# Fitting an antibody around a loop tyrosine

A tyrosine in a loop is the landmark of this site on a DUF2835 domain-containing protein from Verrucomicrobiota. To one side lies a helix bearing glutamates and a leucine, and to the other lie strands bearing basic residues. The binder is an antibody Fv, with a heavy chain (HC) and a light chain (LC).

Target: MSTSAYFYLKLTTEELLEYYQGYKIFVRVRTYQGFTIKFRAEHLRQWVTPLGIDGEFEIVFDKHNQFVSLRRLRAKGV

Starting design: VH: EVQLQQSGAELVRPGASVKLSCTASGFSLALGVIHWVKQRPEQGLEWIGRIHVELGLTRYAPKFQDKATITADTSSNTAYLQLSSLTSEDTAVYYCTRILIDDGDYKQYWGQGTTLTVSS VL: DIQMTQTTSSLSASLGDRVTISCRASQDIDDELNWYQQKPDGTVKLLIYYASYLESGVPSRFSGSGSGTDYSLTISNLEQEDIATYFCQQFFKSPLTFGGGTKLEIK

Modelled complex:
């Protein structure tokens, strides 16, 4: 039904400004599964910090390749 | 009505400075990014730089780094392009344009352009 | 810097024609490309963003396509109001750069 993928994303503050009130809509990442995805930068809003973004994420798409969810993965014992 | 209104044509001498204005009506300038673009006859369009208006953060094309200064005043809803040490190469039409990503959609408006003539 | 090349600087077509304007980037720009229309009076507006998305209020006879380094703007059913110069512009990497323009005339 849905597909999960995992990726690491680091954006500096300057890079992040190209997305938020900027001129870029989509973030492009290479997943740990080895394929490239694009998703709307608005989905990252809750993890934006003054230093940018630096974290690991799970993204879920439905069977029509529509965005379902994005969540930050918590490092457990790492 | 949403528009960007640019200041009128300028005739200036070499070596002077000029400050061009771009005033928003129908929306707040604080939302989005203002870009400035130079157009010379037969030379096409050149990106000068942009300002992220809310944060006051600028970025310039390298060739304009020492020529142009981009500012904005949210209280007057106006963005500015200052050009220094003018030469004949600065004779051009200058456009401001505003980009906002709203609800996942791209919204972009252009000013009408300001003609700058640098003449001895 | 990324160079944007529009090899056709001028193009003549008839009303009702289908016209394709090409734009090539000096490197892959990941669909981060806009198309602009500049009317003879100098008025500029955005037609297409992200290579293929139609801007609100732009007639559906305009469409964009391409990927990687090669992009196209297509105007179907050409109308008199489409007399203009068309520019592509990349926003993949600073400095943002424009193609040289393609002037479209109706014969």
């Amino acid at each position: 039904m849905s597909t999960s993928a995992y990726f690491y994303l680091k954006l500096t503050t300057e890079e992040l400004l190209e997305y938020y009130q900027g001129y870029k809509i989509f973030v492009r990442v290479r997943t740990y599964q080895g394929f490239t995805i694009k998703f709307r930068a608005e989905h990252l809003r809750q993890w934006v910090t003054p230093l940018g973004i630096d974290g690991e994420f799970e993204i879920v798409f439905d069977k029509h390749n529509q965005f379902v969810s994005l969540r930050r993965l918590r490092a457990k014992g790492v | 009505e949403v528009q960007l209104q640019q200041s009128g044509a300028e005739l200036v001498r070499p070596g002077a400075s000029v400050k061009l204005s771009c005033t928003a009506s129908g929306f707040s300038l604080a939302l989005g990014v203002i870009h400035w673009v130079k157009q010379r006859p037969e030379q096409g369009l050149e990106w000068i730089g942009r300002i992220h208006v809310e944060l006051g953060l600028t970025r310039y094309a390298p060739k304009f780094q020492d020529k142009a200064t981009i500012t904005a005043d949210t209280s007057s809803n106006t963005a500015y392009l200052q050009l220094s040490s003018l030469t004949s190469e600065d004779t051009a039409v200058y456009y401001c344009t505003r980009i906002l990503i709203d609800d996942g959609d791209y919204k972009q408006y252009w000013g009408q352009g300001t003609t700058l003539t640098v003449s001895s | 810097d990324i160079q944007m090349t529009q090899t056709t600087s001028s193009l003549s077509a008839s009303l009702g024609d289908r016209v394709t304007i090409s734009c090539r980037a000096s490197q892959d720009i990941d669909d981060e490309l806009n198309w602009y229309q500049q009317k003879p009076d100098g008025t500029v507006k955005l037609l297409i963003y992200y290579a293929s998305y139609l801007e609100s209020g732009v007639p559906s006879r305009f469409s964009g396509s391409g990927s990687g380094t090669d992009y196209s703007l297509t105007i179907s059913n050409l109308e008199q109001e489409d007399i203009a110069t068309y520019f592509c512009q990349q926003f993949f990497k600073s400095p943002l750069t424009f193609g040289g323009g393609t002037k479209l005339e109706i014969k």

All structures and binding outcomes here are computed predictions, and none comes from an assay. Numbering runs sequentially along each chain, and residues without an HC or LC label belong to the target.

At the start, the landmark Tyr23 rests against HC His35, HC Ile99, HC Ile101, HC Tyr106, LC Phe91 and LC Leu96. Each mutant is built from, and compared with, the best design so far, called the incumbent.

## The charged flanks

The first mutant pairs LC Asp31Arg with LC Phe92Tyr. The aspartate grazes Lys38, and the phenylalanine's backbone hydrogen-bonds to Lys24. The predicted verdict is strongly detrimental, and the starting design stays. No reliable pose emerges, though an arginine near Arg28 and Lys38 may be repelled.

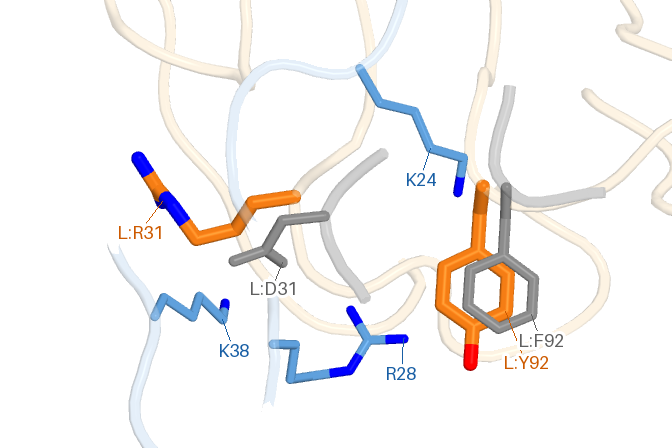
LC Phe92Tyr and LC Asp31Arg near Lys24, Arg28 and Lys38, with old side chains gray, new ones orange and target residues blue. Throughout, dashed lines are the polar contacts of just the one model drawn; the text counts only contacts that most of the models share.

Next come HC Arg50Val, HC Arg59Glu, HC Ile99Thr and LC Asp30Glu. HC Arg50 has no steady partner, HC Arg59 forms a salt bridge with Glu14, HC Ile99 touches Tyr23, and LC Asp30 pairs with Arg28 and Lys38. Against the target, this mutant is predicted to perform worse than the incumbent. Its placement is uncertain, but a glutamate facing Glu14 could turn attraction into repulsion.

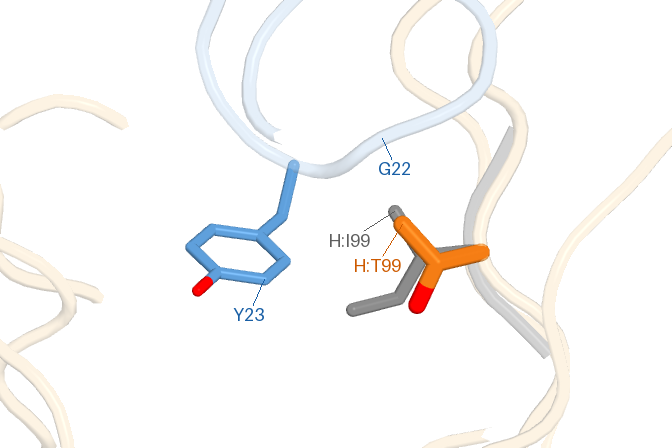
HC Ile99Thr beside Gly22 and Tyr23, laid onto the earlier design's pose.

## The helix and the adjoining loop

HC Leu55Tyr changes a CDR-H2 residue resting on Leu17, while HC Ile99Pro changes a CDR-H3 neighbor of Tyr23. The model says the pair greatly strengthens the interface, and the mutant becomes the incumbent.

The new tyrosine spans Thr13 and Leu17, and the proline fits against Gly22 as well as Tyr23. HC Arg50 gains a salt bridge to Glu14, HC His52 a hydrogen bond to Gln21, and LC Tyr50 contact with Lys24. Plausibly the aromatic ring covers more of the helix while proline stiffens CDR-H3, but their shares cannot be separated.

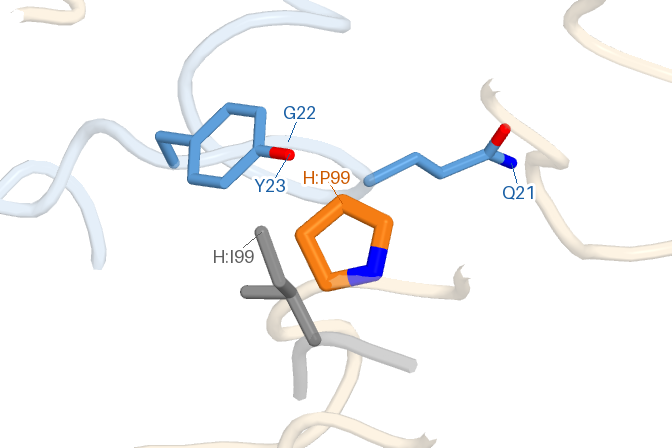
HC Ile99Pro beside Gln21, Gly22 and Tyr23.

HC His52Tyr replaces a histidine that touches Leu17 and bonds to Gln21, and LC Phe92Asp alters a backbone partner of Lys24. With both in place, predicted binding stays about level, so neither is kept. The tyrosine still covers Leu17 and Gln21 but bonds to the Glu18 backbone instead. The bond to Lys24 survives, presumably because it needs only the binder's main chain.

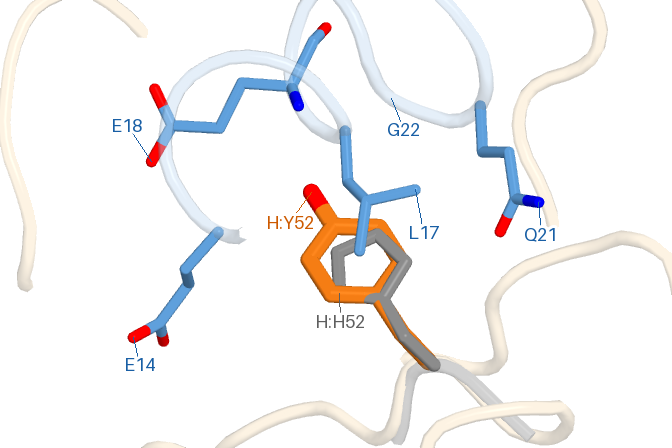
HC His52Tyr among Leu17, Glu18 and Gln21.

LC Tyr49Arg changes a framework residue lying on Ile25, and LC Phe91Tyr a ring lying on Tyr23 and Lys24. The computed verdict is detrimental. The arginine only brushes Ile25. The tyrosine keeps both partners and adds a backbone bond to Lys24, yet HC Tyr106 loses its packing with Tyr23, as do LC Glu32 and LC Tyr50 with Lys24. A looser fit around the loop may outweigh the added bonding.

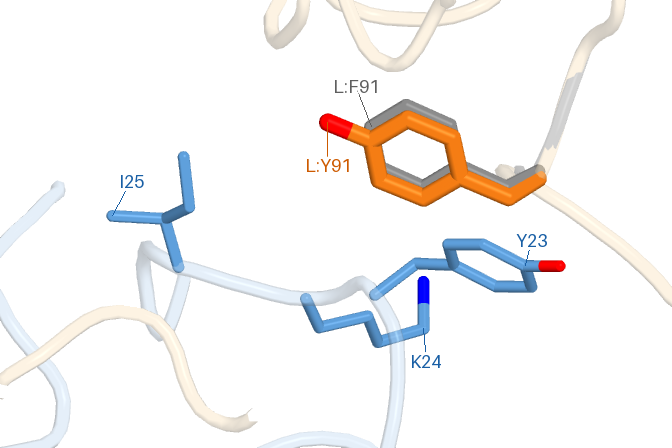
LC Phe91Tyr beside Tyr23, Lys24 and Ile25.

Another mutant combines HC His52Arg, HC Tyr106Asp, LC Glu32Gly and LC Leu96Phe. The histidine meets Leu17 and Gln21, the tyrosine covers Tyr23 and Ile25, the glutamate pairs with Lys24, and the leucine touches Tyr23. It is predicted to perform far worse than the incumbent, and no dependable pose is found. Removing both an aromatic wall and the lysine's countercharge probably leaves the loop poorly held.

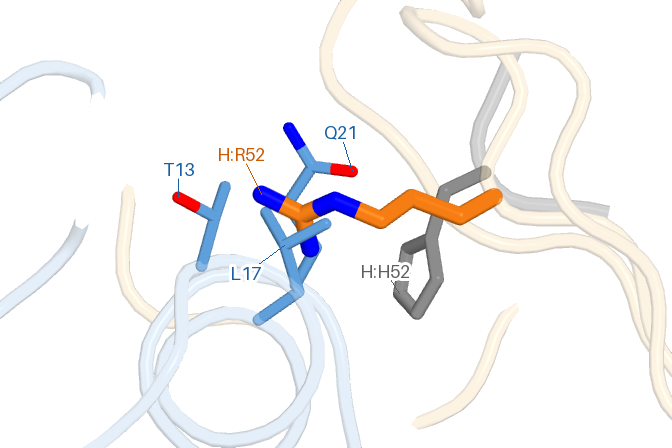
HC His52Arg near Thr13, Leu17 and Gln21, overlaid on the earlier design's pose.

HC Leu31Ser, HC His52Tyr, HC Leu57Ile and LC Leu96Ile follow. HC Leu31 bonds to Gln21 through its backbone, HC His52 meets Leu17 and Gln21, HC Leu57 touches Glu14, and LC Leu96 touches Tyr23. The model says these swaps strengthen the interface, and all are carried forward.

HC Tyr52 again bonds to the Glu18 backbone, while the other swapped positions keep their partners. Since the same tyrosine appears earlier in a level mutant, the contacts do not explain the gain.

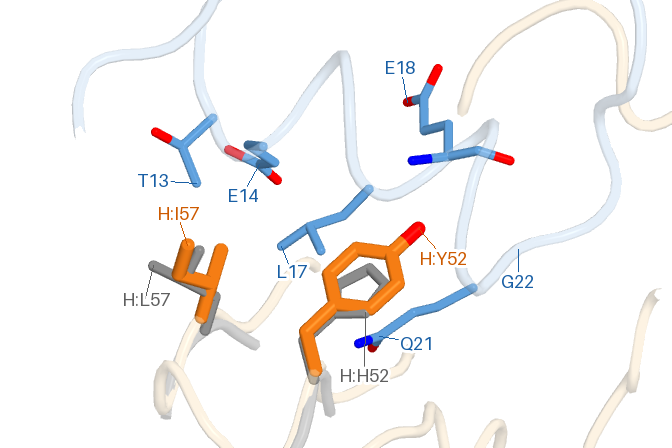
HC His52Tyr and HC Leu57Ile along Glu14, Leu17, Glu18 and Gln21.

## Around Tyr23 and Lys24

The next mutant carries HC Arg59Lys, HC Gly104Asp, LC Phe91Met and LC Phe92Ser. The arginine pairs with Glu14 and the glycine grazes Arg40, while LC Phe91 covers Tyr23 and Lys24 and LC Phe92 bonds to Lys24. With these swaps in place, predicted binding falls sharply. The new lysine loses the salt bridge, the aspartate sits near the like-charged Glu42, the methionine holds only Tyr23, and the serine scarcely reaches Lys24. Any of these could contribute.

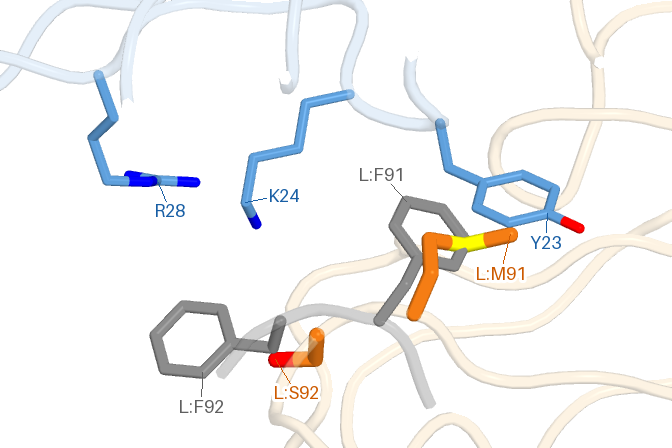
LC Phe91Met and LC Phe92Ser near Tyr23, Lys24 and Arg28.

Now consider HC Gly104Leu, LC Glu32Asp, LC Tyr50Trp and LC Phe91Trp. The glycine lies near Arg40, and the LC residues all touch Lys24, with the tyrosine also covering Ile25 and Phe26 and the phenylalanine Tyr23. The predicted verdict is strongly detrimental. Without a trustworthy pose, one can only suspect that the tryptophans crowd the loop.

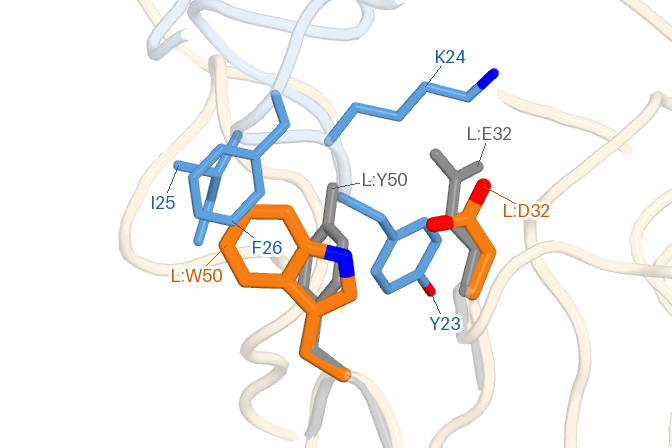
LC Tyr50Trp and LC Glu32Asp near Tyr23 through Phe26, laid onto the earlier design's pose.

HC Val33Ala trims a residue that skims Gln21 and Gly22, and LC Ser94Ile enlarges one with no steady contact. Against the target, the mutant is predicted to perform on par with the incumbent, which stays. The alanine still skims Gln21 and the isoleucine finds no partner, suggesting that both positions are peripheral.

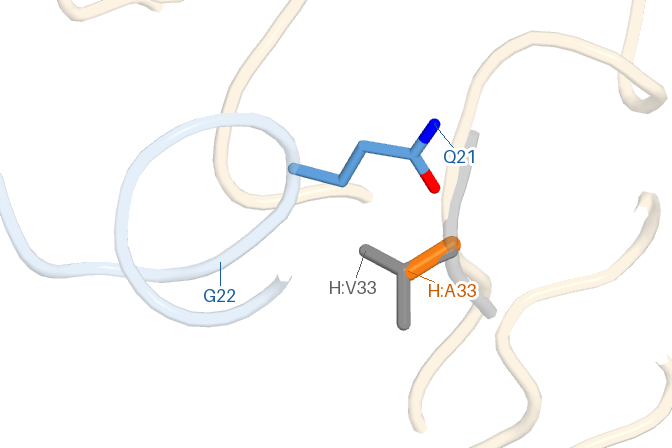
HC Val33Ala beside Gln21 and Gly22.

LC Ser94Ile returns with HC Gln108Val, which replaces a glutamine at the edge of contact with Tyr23. The model says this pair strengthens the interface, and both swaps join the incumbent.

The valine settles against Tyr23, and LC Gln89 gains a hydrogen bond to the same residue, while LC Ile94 again has no steady partner. Valine is the likelier contributor, although it is never tested alone. A tyrosine generally suits a pocket with nonpolar walls for its ring and a polar partner for its hydroxyl.

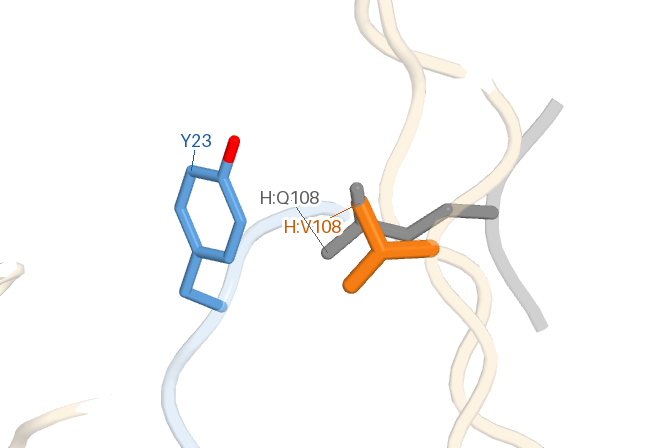
HC Gln108Val beside Tyr23.

## The loop backbone and the strands

HC Arg59Lys, HC Val108Asp, LC Asp30Trp and LC Tyr50Phe arrive together. The arginine pairs with Glu14, the valine touches Tyr23, the aspartate pairs with Arg28 and Lys38, and the tyrosine bonds to the backbone of Ile25 and Phe26. With these swaps in place, predicted binding falls steeply.

This time the lysine keeps the salt bridge, but the tryptophan cannot pair by charge. HC Asp108 hardly meets Tyr23, and LC Phe50 retains the packing without the hydrogen bonds. A charge in the tyrosine pocket and the missing hydroxyl are both plausible costs.

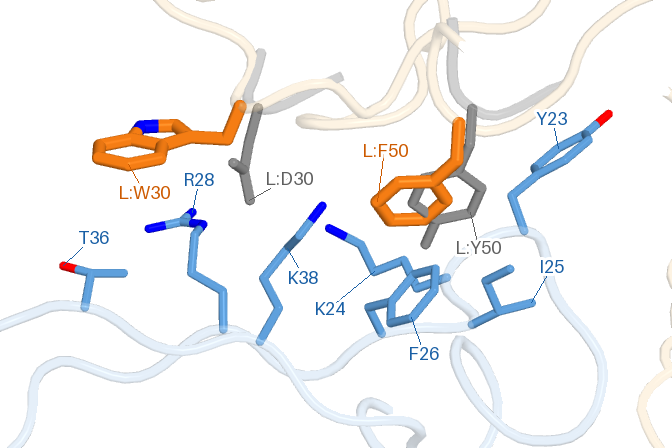
LC Tyr50Phe and LC Asp30Trp near Ile25, Phe26, Arg28 and Lys38.

The next swaps are HC Thr97Val, HC Pro99Arg, HC Tyr106Leu and LC Phe92Pro. The threonine grazes Tyr23, the proline fits against Gly22 and Tyr23, the tyrosine covers Tyr23 and Ile25 while bonding to the Tyr23 backbone, and the phenylalanine bonds to Lys24. The computed verdict is strongly detrimental.

The arginine bonds to the backbone of Tyr20 and Gly22, but the leucine has no steady contact, HC Ile101 comes away from Tyr23 and Ile25, and LC Pro92 loses the Lys24 bond. The new polar contacts apparently cannot repay these losses.

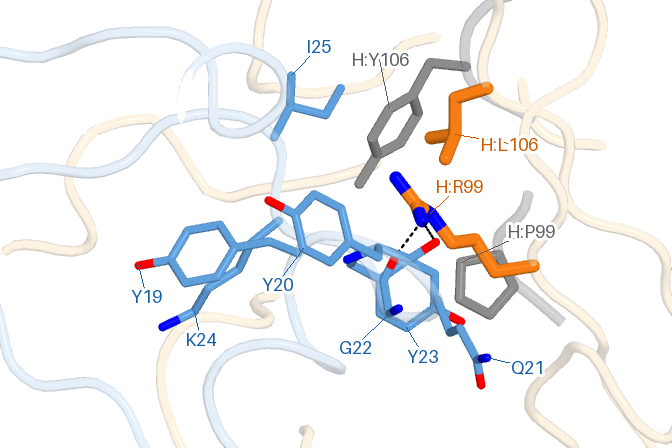
HC Pro99Arg and HC Tyr106Leu along Tyr19 through Ile25.

Another mutant joins HC Ile57Val, HC Ile101Val, LC Tyr49Leu and LC Tyr50Phe. HC Ile57 touches Glu14, HC Ile101 covers Tyr23 and Ile25, LC Tyr49 brushes Ile25, and LC Tyr50 bonds to the backbone of Ile25 and Phe26. It is predicted to perform far worse than the incumbent.

HC Val57 keeps its contact, but HC Val101 only grazes Ile25, LC Leu49 loses touch, and LC Phe50 again lacks the bonds. Small deletions around the loop seem to add up, despite new contacts with Glu18 elsewhere.

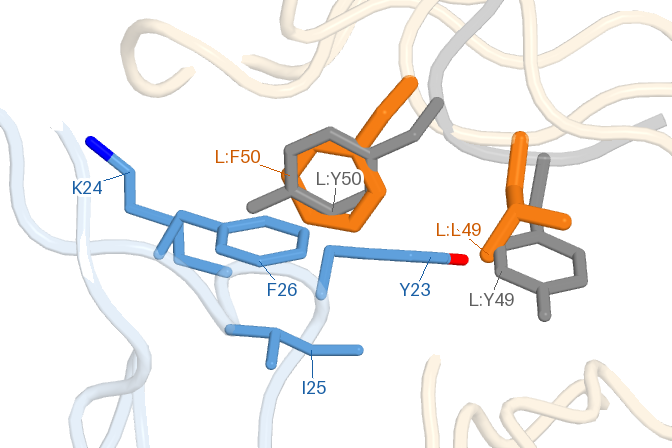
LC Tyr50Phe and LC Tyr49Leu beside Tyr23 through Phe26.

LC Asp30Trp replaces the partner of Arg28 and Lys38, and LC Tyr53Val a residue with no steady contact. With both in place, predicted binding stays about level, and the incumbent remains. The tryptophan lies on Arg28 and Thr36, and LC Phe92 also reaches Arg28. Packing may compensate for the salt bridges, which suggests that the earlier mutant containing LC Asp30Trp suffers mainly from its other swaps.

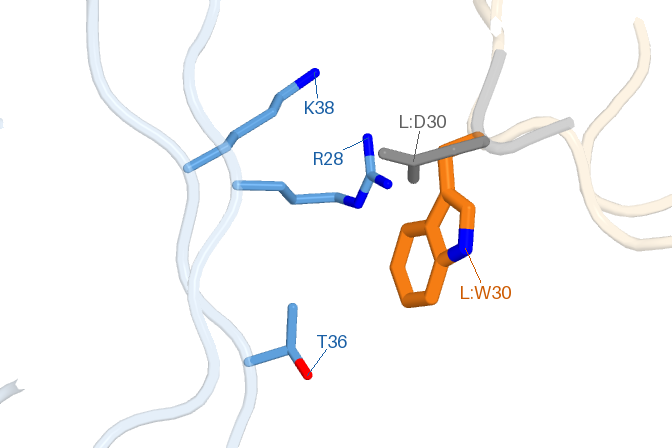
LC Asp30Trp among Arg28, Thr36 and Lys38.

## The walls on either side of the loop

HC Ile57Phe changes a neighbor of Glu14, and LC Phe91Glu the ring against Tyr23 and Lys24. With this pair in place, predicted binding drops sharply. The new phenylalanine adds contact with Leu17, but the glutamate holds only Tyr23, from which HC His35 and HC Ile101 withdraw. Despite the nearby lysine, a charge probably fits poorly in this wall.

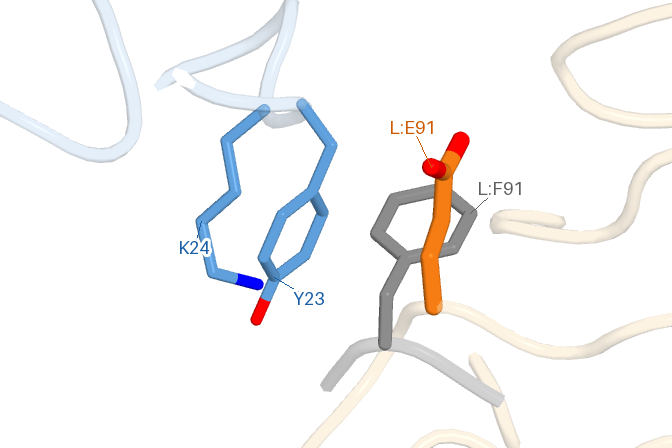
LC Phe91Glu beside Tyr23 and Lys24.

LC Tyr50Trp enlarges the ring spanning Lys24 to Phe26, while LC Phe92Glu alters the backbone partner of Lys24. The predicted verdict is strongly detrimental. The glutamate keeps the backbone bond. The tryptophan keeps the packing but bonds to the backbone of Tyr23 instead of Ile25 and Phe26. HC Ile101 loses Tyr23 and LC Asp30 its bridge to Lys38, suggesting that the larger ring shifts the fit.

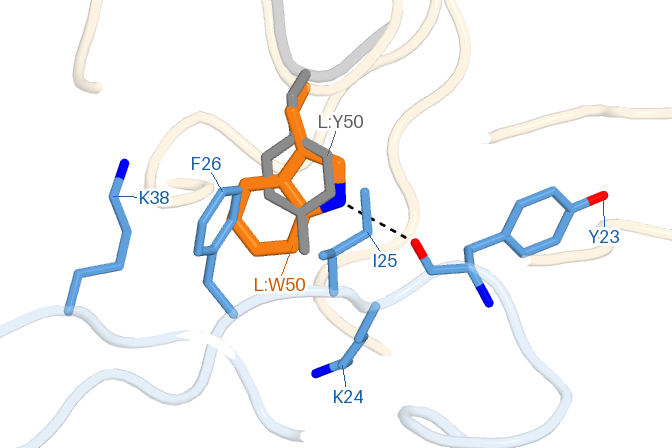
LC Tyr50Trp near Tyr23 through Phe26 and Lys38.

HC Tyr52Thr, HC Glu54Asp, HC Ile101Asp and LC Glu32Asp make up the next mutant. The tyrosine meets Leu17, Glu18 and Gln21, HC Glu54 grazes Gln21, the isoleucine covers Tyr23 and Ile25, and LC Glu32 pairs with Lys24. Against the target, it is predicted to perform far worse than the incumbent.

The threonine retains only Leu17. HC Asp101 gains a salt bridge to Arg40 but leaves Tyr23 and approaches Glu42, while LC Asp32 keeps its salt bridge without the packing. Lost packing and repulsion likely outweigh the new ion pair.

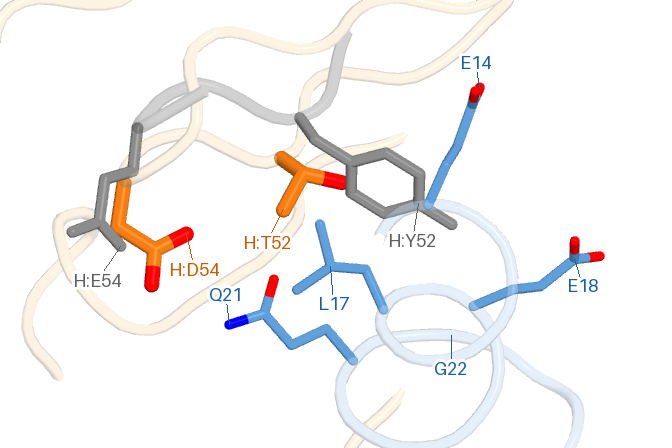
HC Tyr52Thr and HC Glu54Asp near Leu17, Glu18 and Gln21.

## The whole interface

The best design carries HC Leu31Ser, HC His52Tyr, HC Leu55Tyr, HC Leu57Ile, HC Ile99Pro, HC Gln108Val, LC Ser94Ile and LC Leu96Ile. It is predicted to be far better than the start, and its interface is modelled with confidence.

Final design: VH: EVQLQQSGAELVRPGASVKLSCTASGFSLASGVIHWVKQRPEQGLEWIGRIYVEYGITRYAPKFQDKATITADTSSNTAYLQLSSLTSEDTAVYYCTRPLIDDGDYKVYWGQGTTLTVSS VL: DIQMTQTTSSLSASLGDRVTISCRASQDIDDELNWYQQKPDGTVKLLIYYASYLESGVPSRFSGSGSGTDYSLTISNLEQEDIATYFCQQFFKIPITFGGGTKLEIK

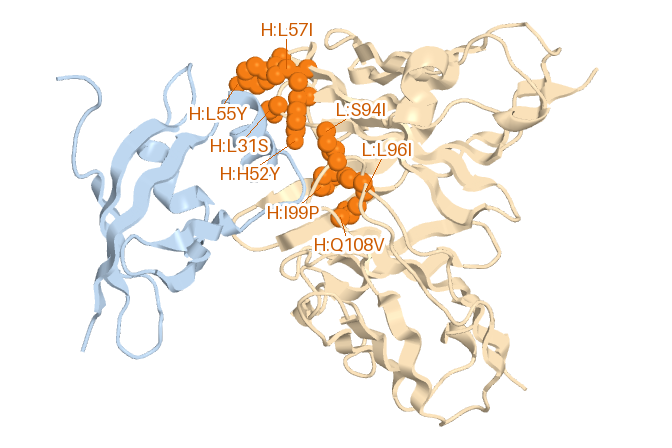
The final complex, with the target pale blue, the binder pale orange and side chains that differ from the start as orange spheres.

The predictions favor a snug, largely nonpolar pocket for Tyr23, built from HC His35, HC Pro99, HC Ile101, HC Tyr106, HC Val108, LC Phe91 and LC Ile96, with LC Gln89 as a hydrogen-bond partner. Beside it, they favor LC Glu32 against Lys24 and LC Tyr50, whose hydroxyl can reach the backbone of Ile25 and Phe26. On the helix, they favor aromatic cover from HC Tyr52 and HC Tyr55, with HC Arg50 and HC Arg59 answering Glu14.

There is more latitude at LC position 30, where packing seems able to replace charge pairing, and at LC position 92, which bonds through its backbone. Because the swaps come in groups, lessons about single positions remain inferences. With that caution, the predictions disfavor acids in the tyrosine pocket, like charges facing either flank, smaller side chains at HC positions 101 and 106, and replacement of LC Tyr50 or LC Phe91, even by another aromatic residue.